# Reading an antibody interface with a bacterial DUF433 protein

The starting design was an antibody Fv whose heavy (VH) and light (VL) loops sat against a bacterial DUF433 domain-containing protein.

Target: MEEMKTNRDDYGPAVATQYAYIAQADGVRGGHAIIAGTRIGVHDVIGLLQNGETVDSVVTQSFPNLTRAQVYECLAYYEDHRGEIDVLVARQMSRETV

Starting Fv: VH: QVQLQESGPGLVKPSETLSLTCTVSGGSISNSYYIWGWIRQPPGKGLEWIGSIYPGGLTSYNPSLKSRVTISVDTSKNQFSLKMNSMTAADTAVYYCARIDLRGLYSLDPSSGGYIDYWGQGTLVTVSS VL: QSALTQPPSVSGAPGQRVAISCTGSSANIADGLGVHWYQQLPRTAPKLLIYGDSNRASGVPDRFSGSQSGTSASLVITGLQPEDEADYFCQSYRLFSKRLVFGTGTKVTVL

Here is the predicted structure of the unmutated complex.
């Protein structure tokens, strides 16, 4: 009987295996969802896209050191977590009206 | 070692356009980890961010100045520039160019970004007839 | 139109401790990038002093330290020296709007 690759015991039912590029870390962005290894929140990306940017403008201008795959996974995360991300985007936008 | 130097006229007539250029040496203006900004300081007052330009040409401006300001980049000369229309006496200030480091945005260690690591020496612009 | 409030001035005798506050109007003063501090000596350009709340820039003495808690950040100067007499500015960066936000500035006087 082999193998660990077909058995999920090595990874367990962890959020990280569902989202290759999305993580959470204590003390980073208040513990909210981020792009793994960065300080860029999913809500930062979603907020830009909702405010008229495109995936292309995010990866060529706003966050030029992200990949398109990282940005598309923010969109996928958002589809599963709309309430969470919408609150964070709304908070960020209210700071901009000051 | 990176150095920034402002150049342009020190005297501008009211209602005319200010044009300043920042020449960058010791580093590339095209490096994607940095953005390039203009800041001003009226005599005896605080620092006011005017605007910034990103490597891909995206600009961001102070909302109170946005209607009068254009920032541009010339990568072949390693320079970026400020134009500010409709100058008044209230625009008399020292104008600084700056490099803003965003590297820490893409890393958990070190934990920082969005700070100015190099300032130009500043150039006084007086608006007077 | 600055969103970050600092006291206009603080003072101390040589060898004393002074603290400068930097207060924002929101729970996240700096969008997770920290608060940065600049020293401006008379008739000179500002220079980076502290970045990311607490990291000293190259060549900055240990008597300068920074911290952040909630909507407020603090710069502390211990062992105050005459050459510390300067203006000090905090600054944050807004990721969504791509704006630099400066504090109102604090003049430190050495008595």
């Amino acid at each position: 009987m082999e193998e660990m690759k077909t058995n999920r015991d090595d990874y367990g039912p962890a959020v990280a295996t569902q989202y290759a590029y999305i993580a959470q870390a204590d003390g980073v962005r208040g513990g909210h969802a981020i792009i793994a290894g960065t300080r860029i929140g999913v809500h930062d990306v979603i907020g830009l896209l909702q405010n008229g940017e495109t995936v292309d403008s995010v990866v060529t201008q706003s966050f030029p050191n992200l990949t398109r795959a990282q940005v598309y996974e923010c969109l996928a995360y958002y589809e599963d977590h709309r309430g969470e991300i919408d609150v964070l985007v709304a908070r960020q936008m209210s700071r901009e009206t000051v | 070692q990176v150095q920034l130097q402002e150049s342009g006229p020190g005297l501008v007539k009211p209602s005319e356009t200010l044009s300043l250029t920042c020449t960058v040496s010791g580093g590339s203006i095209s490096n994607s980890y940095y953005i390039w900004g203009w800041i001003r300081q009226p005599p005896g007052k605080g620092l006011e961010w005017i605007g910034s330009i990103y490597p891909g040409g995206l600009t961001s401006y102070n909302p109170s100045l946005k209607s009068r300001v254009t920032i541009s980049v010339d990568t072949s000369k390693n320079q970026f520039s400020l134009k500010m229309n409709s100058m008044t006496a209230a625009d008399t200030a020292v104008y600084y160019c700056a490099r803003i480091d965003l590297r820490g945005l893409y890393s958990l260690d070190p934990s920082s970004g969005g700070y100015i690591d190099y300032w130009g020496q500043g150039t006084l612009v007086t608006v007077s007839s | 139109q600055s969103a970050l409030t600092q006291p206009p001035s603080v003072s101390g005798a040589p060898g004393q401790r002074v603290a400068i506050s930097c207060t924002g109007s929101s729970a996240n003063i700096a969008d997770g990038l920290g608060v940065h501090w600049y020293q401006q000596l008379p008739r000179t350009a500002p220079k980076l002093l502290i970045y990311g709340d607490s990291n000293r820039a190259s060549g900055v003495p240990d008597r300068f330290s920074g911290s952040q808690s909630g909507t407020s950040a603090s710069l502390v100067i211990t062992g105050l020296q005459p050459e510390d007499e300067a203006d000090y500015f905090c600054q944050s960066y807004r990721l969504f709007s791509k704006r630099l936000v400066f504090g109102t500035g604090t003049k430190v006087t050495v008595l």

Nothing here was assayed: every structure was modelled, and every verdict was computed from it. Numbering is sequential along each chain, and residues without a VH or VL label belong to the target.

VH L105 paired its backbone with R39 and, together with VH Y106, covered I40 and F63. VH S32 hydrogen-bonded to N65. VL F96 lay across a helical surface including G47, L48, Q92 and M93, while VL D31, VL K98 and VL R99 formed salt bridges with R95, E53 and E96, respectively. This design was the first incumbent, the best so far, from which mutants were made and against which they were judged.

## VH G56P, VH S111I and VL R94V

VH G56 grazed T60 and Q61, VH S111 grazed R39, and VL R94 sat near the like-charged R95. Together, the substitutions were predicted to be neutral. The valine removed that charge pairing and packed on E96, while the proline and isoleucine stayed peripheral. Backbone hydrogen bonds came and went elsewhere, perhaps cancelling out.

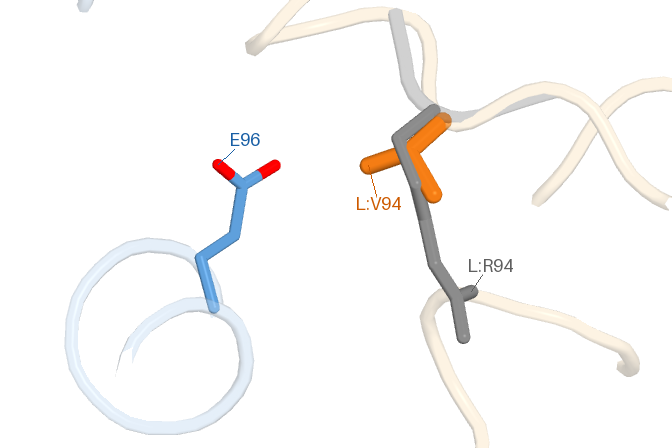
VL R94V beside E96, with the old binder overlaid on the new pose; old side chains are gray, new ones orange and target residues blue. The close-ups each come from a single predicted structure, whose polar contacts are dashed; the text follows the consensus of the predictions, so the two can differ.

## VH Y54H, VH L108V and VL S26N

VH Y54 skimmed Q61 and S62, VH L108 packed on V28 and G37, and VL S26 rested on R95. Predicted affinity was essentially unchanged. The histidine hydrogen-bonded to the Q61 backbone and the valine settled on G37 and T38, but the asparagine left R95 and VH S32 released N65. It looked like an even trade.

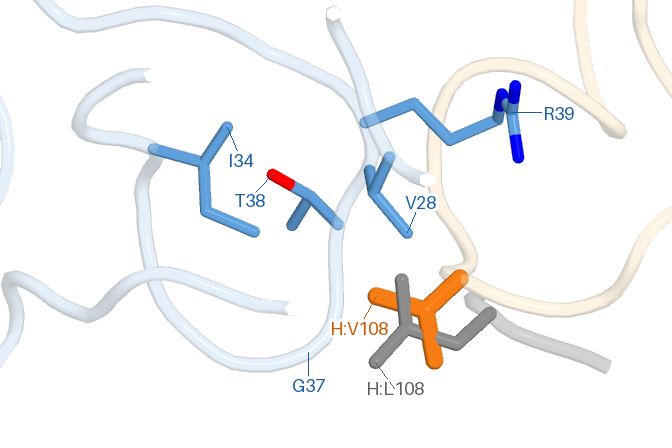
VH L108V with V28, G37, T38 and R39.

## VH S32P and VH S107D

VH S32 packed on P64 and bonded to N65 through both backbone and side chain; VH S107 lightly touched G37 through R39. This mutant was expected to be a much weaker binder. Proline, which has neither a hydroxyl nor an amide hydrogen, kept only the packing, and the aspartate found no steady partner. Since the N65 bonds had just been lost without a net penalty, loop distortion or the new charge may also have mattered.

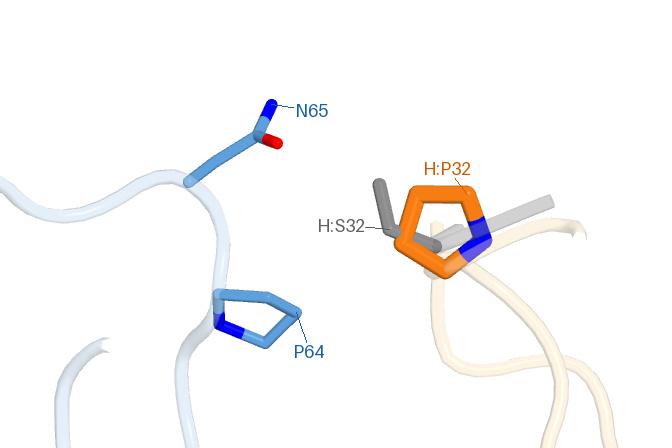
VH S32P beside P64 and N65.

## VH Y54D

The tyrosine made only glancing contact with Q61 and S62. Replacing it with aspartate was predicted to be deleterious. The new residue still brushed Q61, and backbone bonds from VH L58 and VL G32 vanished, although the first mutant had tolerated those same losses. Perhaps this site preferred a ring, such as tyrosine or histidine, to a small anion.

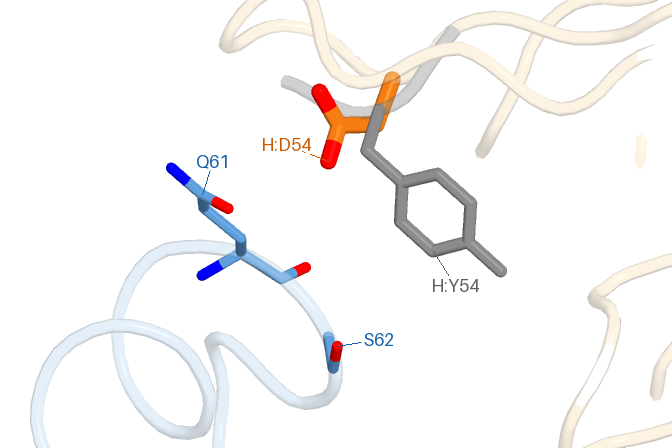
VH Y54D near Q61 and S62.

## VL F96N

The phenylalanine spread over G47, L48, N51, Q92, M93 and E96. Yet asparagine was predicted to be neutral. It reached that surface only lightly, and the contacts did not explain why so much packing was dispensable.

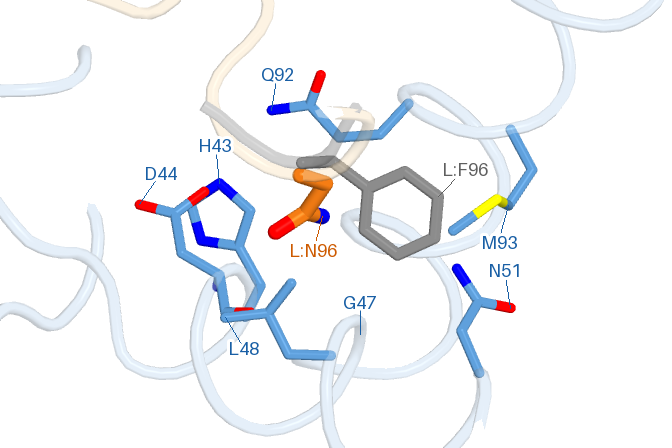
VL F96N facing H43, G47, L48, Q92 and M93.

## VH S111G

This CDR-H3 serine only grazed R39. With glycine, predicted affinity was higher, and the mutant became the incumbent. Glycine made no steady target contact, and VH L58 lost its bond to Q61. The benefit may have come from easing the loop's conformation, although bulky isoleucine had been tolerated here in combination.

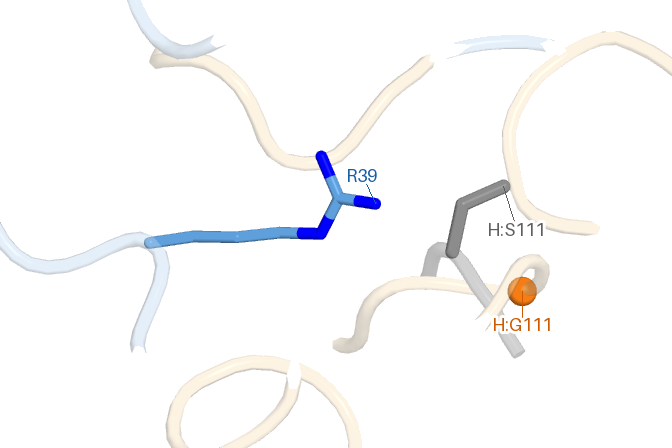
VH S111G near R39.

## VH D109P

In the new incumbent, VH D109 made a backbone hydrogen bond to R39. The proline mutant was expected to bind more weakly. That bond disappeared, as did the VH L105 pairing with R39 and the VH S32 bonds to N65, suggesting that proline's constrained backbone had displaced the loop.

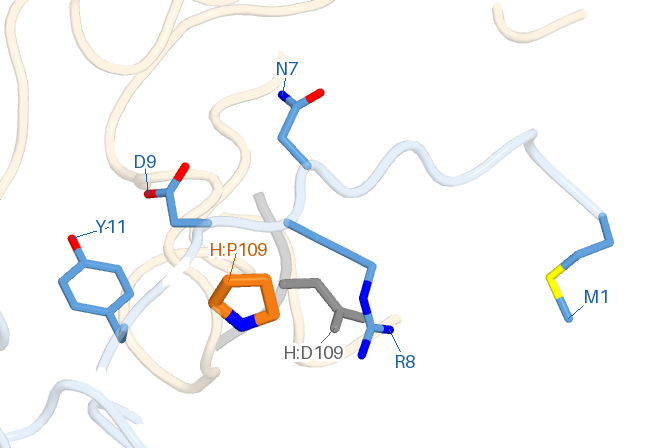
VH D109P with the target's N7, R8, D9 and Y11.

## VL G32D and VL R94G

VL G32 lay loosely beside R29 and R39, while VL R94 now packed on E96. The pair left predicted affinity about level. The aspartate gained a salt bridge to R29 and a hydrogen bond to Q92, but approached the negative E96, from which the glycine largely withdrew. Attraction and repulsion may have balanced.

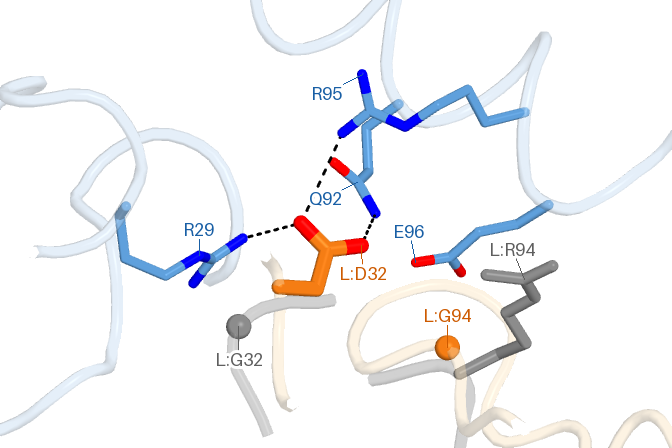
VL G32D and VL R94G among R29, Q92, R95 and E96.

## VH Y33W

The tyrosine packed against N65. Tryptophan was predicted to be neutral. It packed on the same residue, so the larger ring apparently added little.

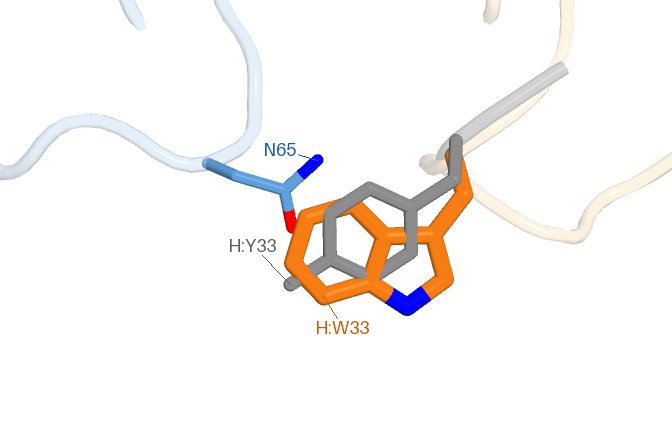
VH Y33W against N65.

## VL D53N

This CDR-L2 aspartate had no lasting target contact. Removing its charge made no appreciable difference to predicted affinity. Asparagine was equally unengaged, as expected outside the interface.

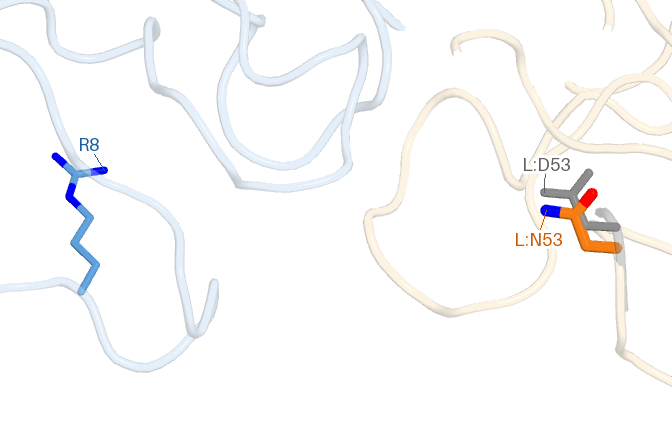
VL D53N with the target's R8.

## VH D109E

Here the aspartate whose backbone bonded to R39 was lengthened by one carbon. The substitution was predicted to be neutral. Glutamate only brushed R39, but the VH L105 pairing survived. That suggested proline's cost had come from disturbing the wider loop, beyond this residue's own bond.

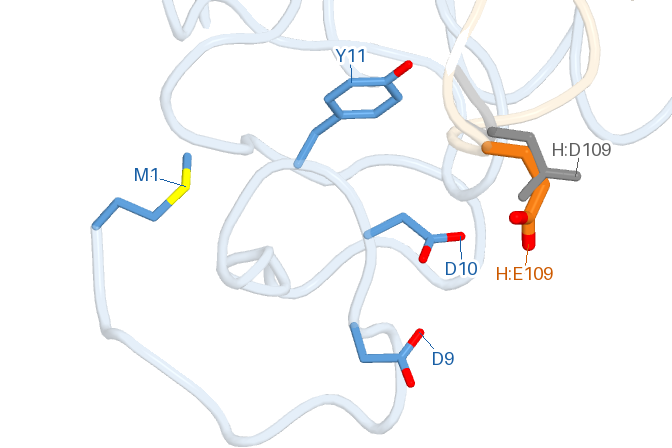
VH D109E with the target's M1, D9, D10 and Y11.

## VH L58R, VH L108P and VL D31E

VH L58 packed on Q61. VH L108 covered V28 and G37 and bonded through its backbone to R39, while VL D31 bonded to R29 and lay near E96. Predicted affinity was far lower. The arginine and glutamate formed salt bridges with E53 and R91, respectively, but the proline kept only G37. Another proline in CDR-H3 was a plausible cause, though it was not tested alone.

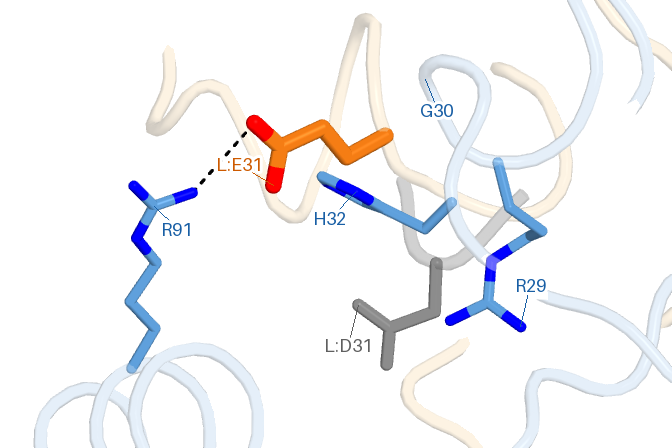
VL D31E with R29, G30, H32 and R91, with the old binder overlaid on the new pose.

## VH S107G, VL R94G and VL F96Y

VH S107 made a backbone bond to R39, VL R94 leaned on E96, and VL F96 covered the helical surface. The combination was predicted to be beneficial and became the incumbent. Tyrosine retained most of the packing, added H43 and D44, and hydrogen-bonded to the H43 backbone. Both glycines made only faint contact, while the backbones of VL L95 and VL Y96 bonded to E96. A hydroxyl anchoring the ring, with more room nearby, could explain the gain, but no substitution was isolated.

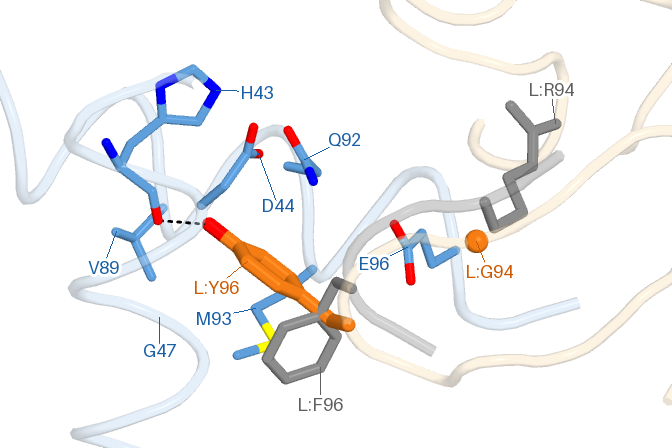
VL F96Y and VL R94G with H43, D44, Q92, M93 and E96.

## VH P55W

The proline just reached P64. With tryptophan, a weaker binder was expected. The large ring merely skimmed T60, so it may have sacrificed proline's shaping of CDR-H2 for no useful packing.

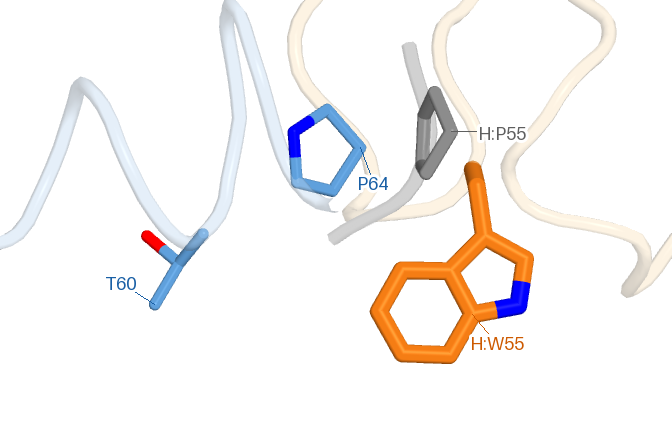
VH P55W near T60 and P64.

## VH S112V and VL L95V

VH S112 grazed R39; VL L95 packed on F63 and made a backbone bond to E96. Predicted affinity rose, making this mutant the incumbent. VH V112 packed on R39, and VL V95 added D44 while keeping the leucine's contacts. VL D31 and VL Y93 also engaged R95. The compact, branched side chains probably fitted more closely, though their contributions were not separated.

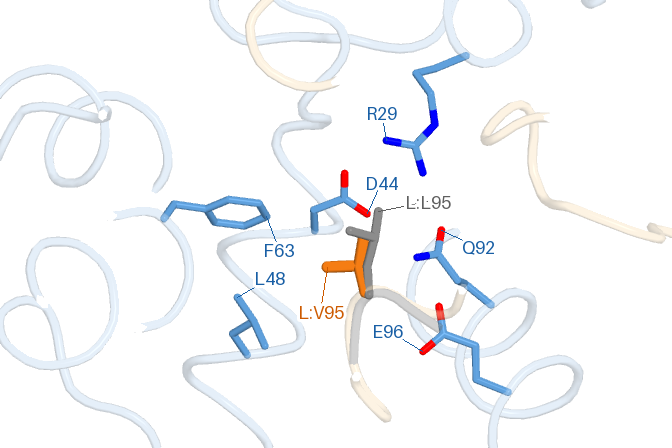
VL L95V with D44, L48, F63 and E96.

## VH L105Y, VL I29W and VL G94A

VH L105 paired with R39 and packed on I40, VL I29 brushed R95, and VL G94 skimmed R95 and E96. These enlargements were predicted to be deleterious. Tyrosine added packing on F63, tryptophan on R95 and alanine on E96, but VL Y93 and VL S97 lost their backbone bonds to R95 and E96. Extra bulk may have pushed CDR-L3 out of register.

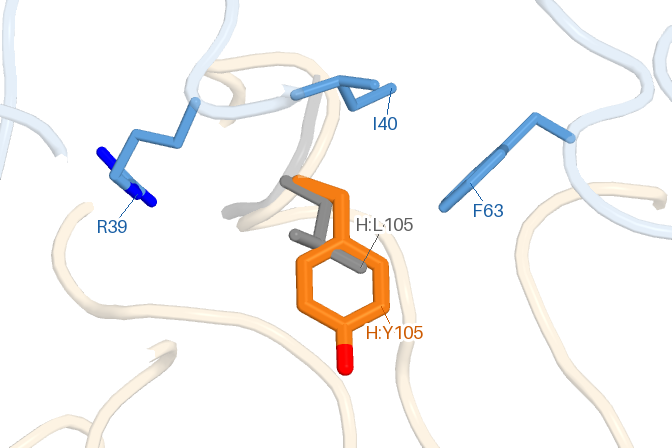
VH L105Y with R39, I40 and F63.

## VH V112S, VL G32D and VL S97T

VH V112 packed on R39, VL G32 grazed R29, and VL S97 bonded through its backbone to E96. The mutant was expected to be a far weaker binder. The serine lost R39. The aspartate bridged R29 and R95 but again approached E96, and threonine added contacts with E96. Meanwhile, VL D31 and VL L33 lost packing. The new polar contacts apparently could not replace the close fit, though the blame could not be assigned to one substitution.

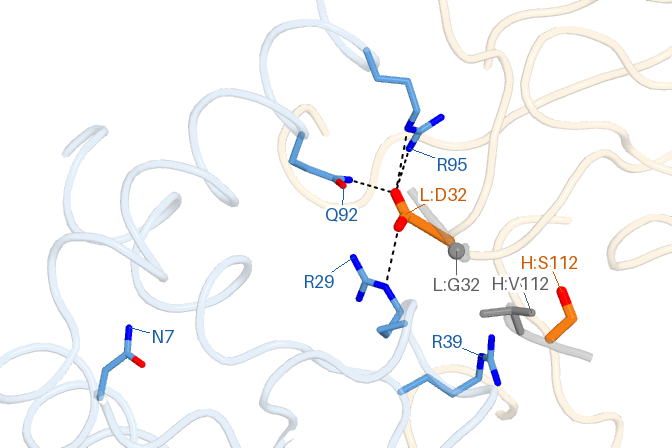
VL G32D and VH V112S with R29, R39, Q92 and R95.

## VL G94R and VL Y96F

The glycine lightly touched R95 and E96, and the tyrosine bonded to the backbones of H43 and E96. Restoring both original residues was predicted to be strongly deleterious. Arginine formed a salt bridge with E96, but phenylalanine lost the tyrosine's hydrogen bonds, and VH V112 and VL D31 lost packing on R39 and on Q92 and R95, respectively. This supported the value of glycine and tyrosine as a pair.

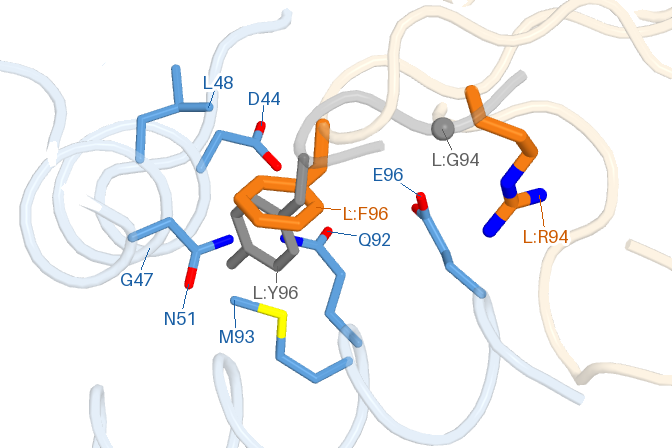
VL Y96F and VL G94R with D44, G47, L48, Q92, M93 and E96.

## What this target wanted from a binder

The best design carried VH S107G, S111G and S112V, with VL R94G, L95V and F96Y. Its modelled interface was confident, and its predicted affinity was far higher than at the start.

Final Fv: VH: QVQLQESGPGLVKPSETLSLTCTVSGGSISNSYYIWGWIRQPPGKGLEWIGSIYPGGLTSYNPSLKSRVTISVDTSKNQFSLKMNSMTAADTAVYYCARIDLRGLYGLDPGVGGYIDYWGQGTLVTVSS VL: QSALTQPPSVSGAPGQRVAISCTGSSANIADGLGVHWYQQLPRTAPKLLIYGDSNRASGVPDRFSGSQSGTSASLVITGLQPEDEADYFCQSYGVYSKRLVFGTGTKVTVL

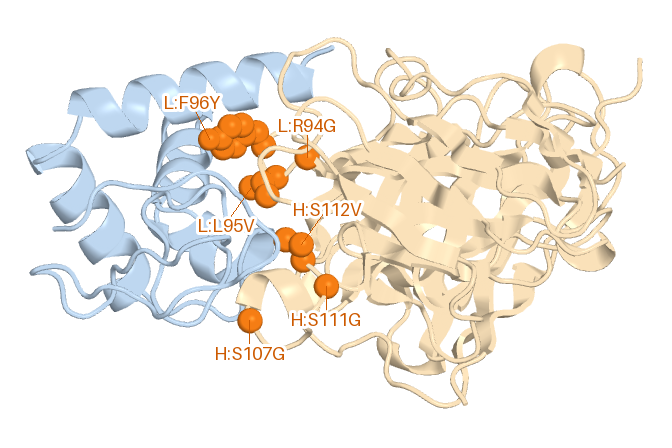
The final complex, with the target pale blue, the binder pale orange and the substituted side chains as orange spheres.

The predictions favored a CDR-H3 that held R39 through its backbone, with glycines at VH 107 and 111, valine at VH 112, and the nonpolar surfaces of VH L105 and VH Y106 against I40 and the neighboring loop. In CDR-L3, they favored glycine, valine and tyrosine at VL 94 to 96, placing a hydroxyl-bearing ring against H43 and the helices, with backbone bonds to E96. Of these substitutions, only VH S111G was tested alone. The retained polar contacts included VH S32 with N65, VL D31 with R95 and VL K98 with E53.

The predictions argued against aspartate at VH 54, tryptophan at VH 55 and proline at VH 109, and less directly against proline at VH 32 or 108 and added bulk near R95 and E96. New salt bridges were no guarantee of higher predicted affinity; the favored designs combined close packing with intact backbone pairing.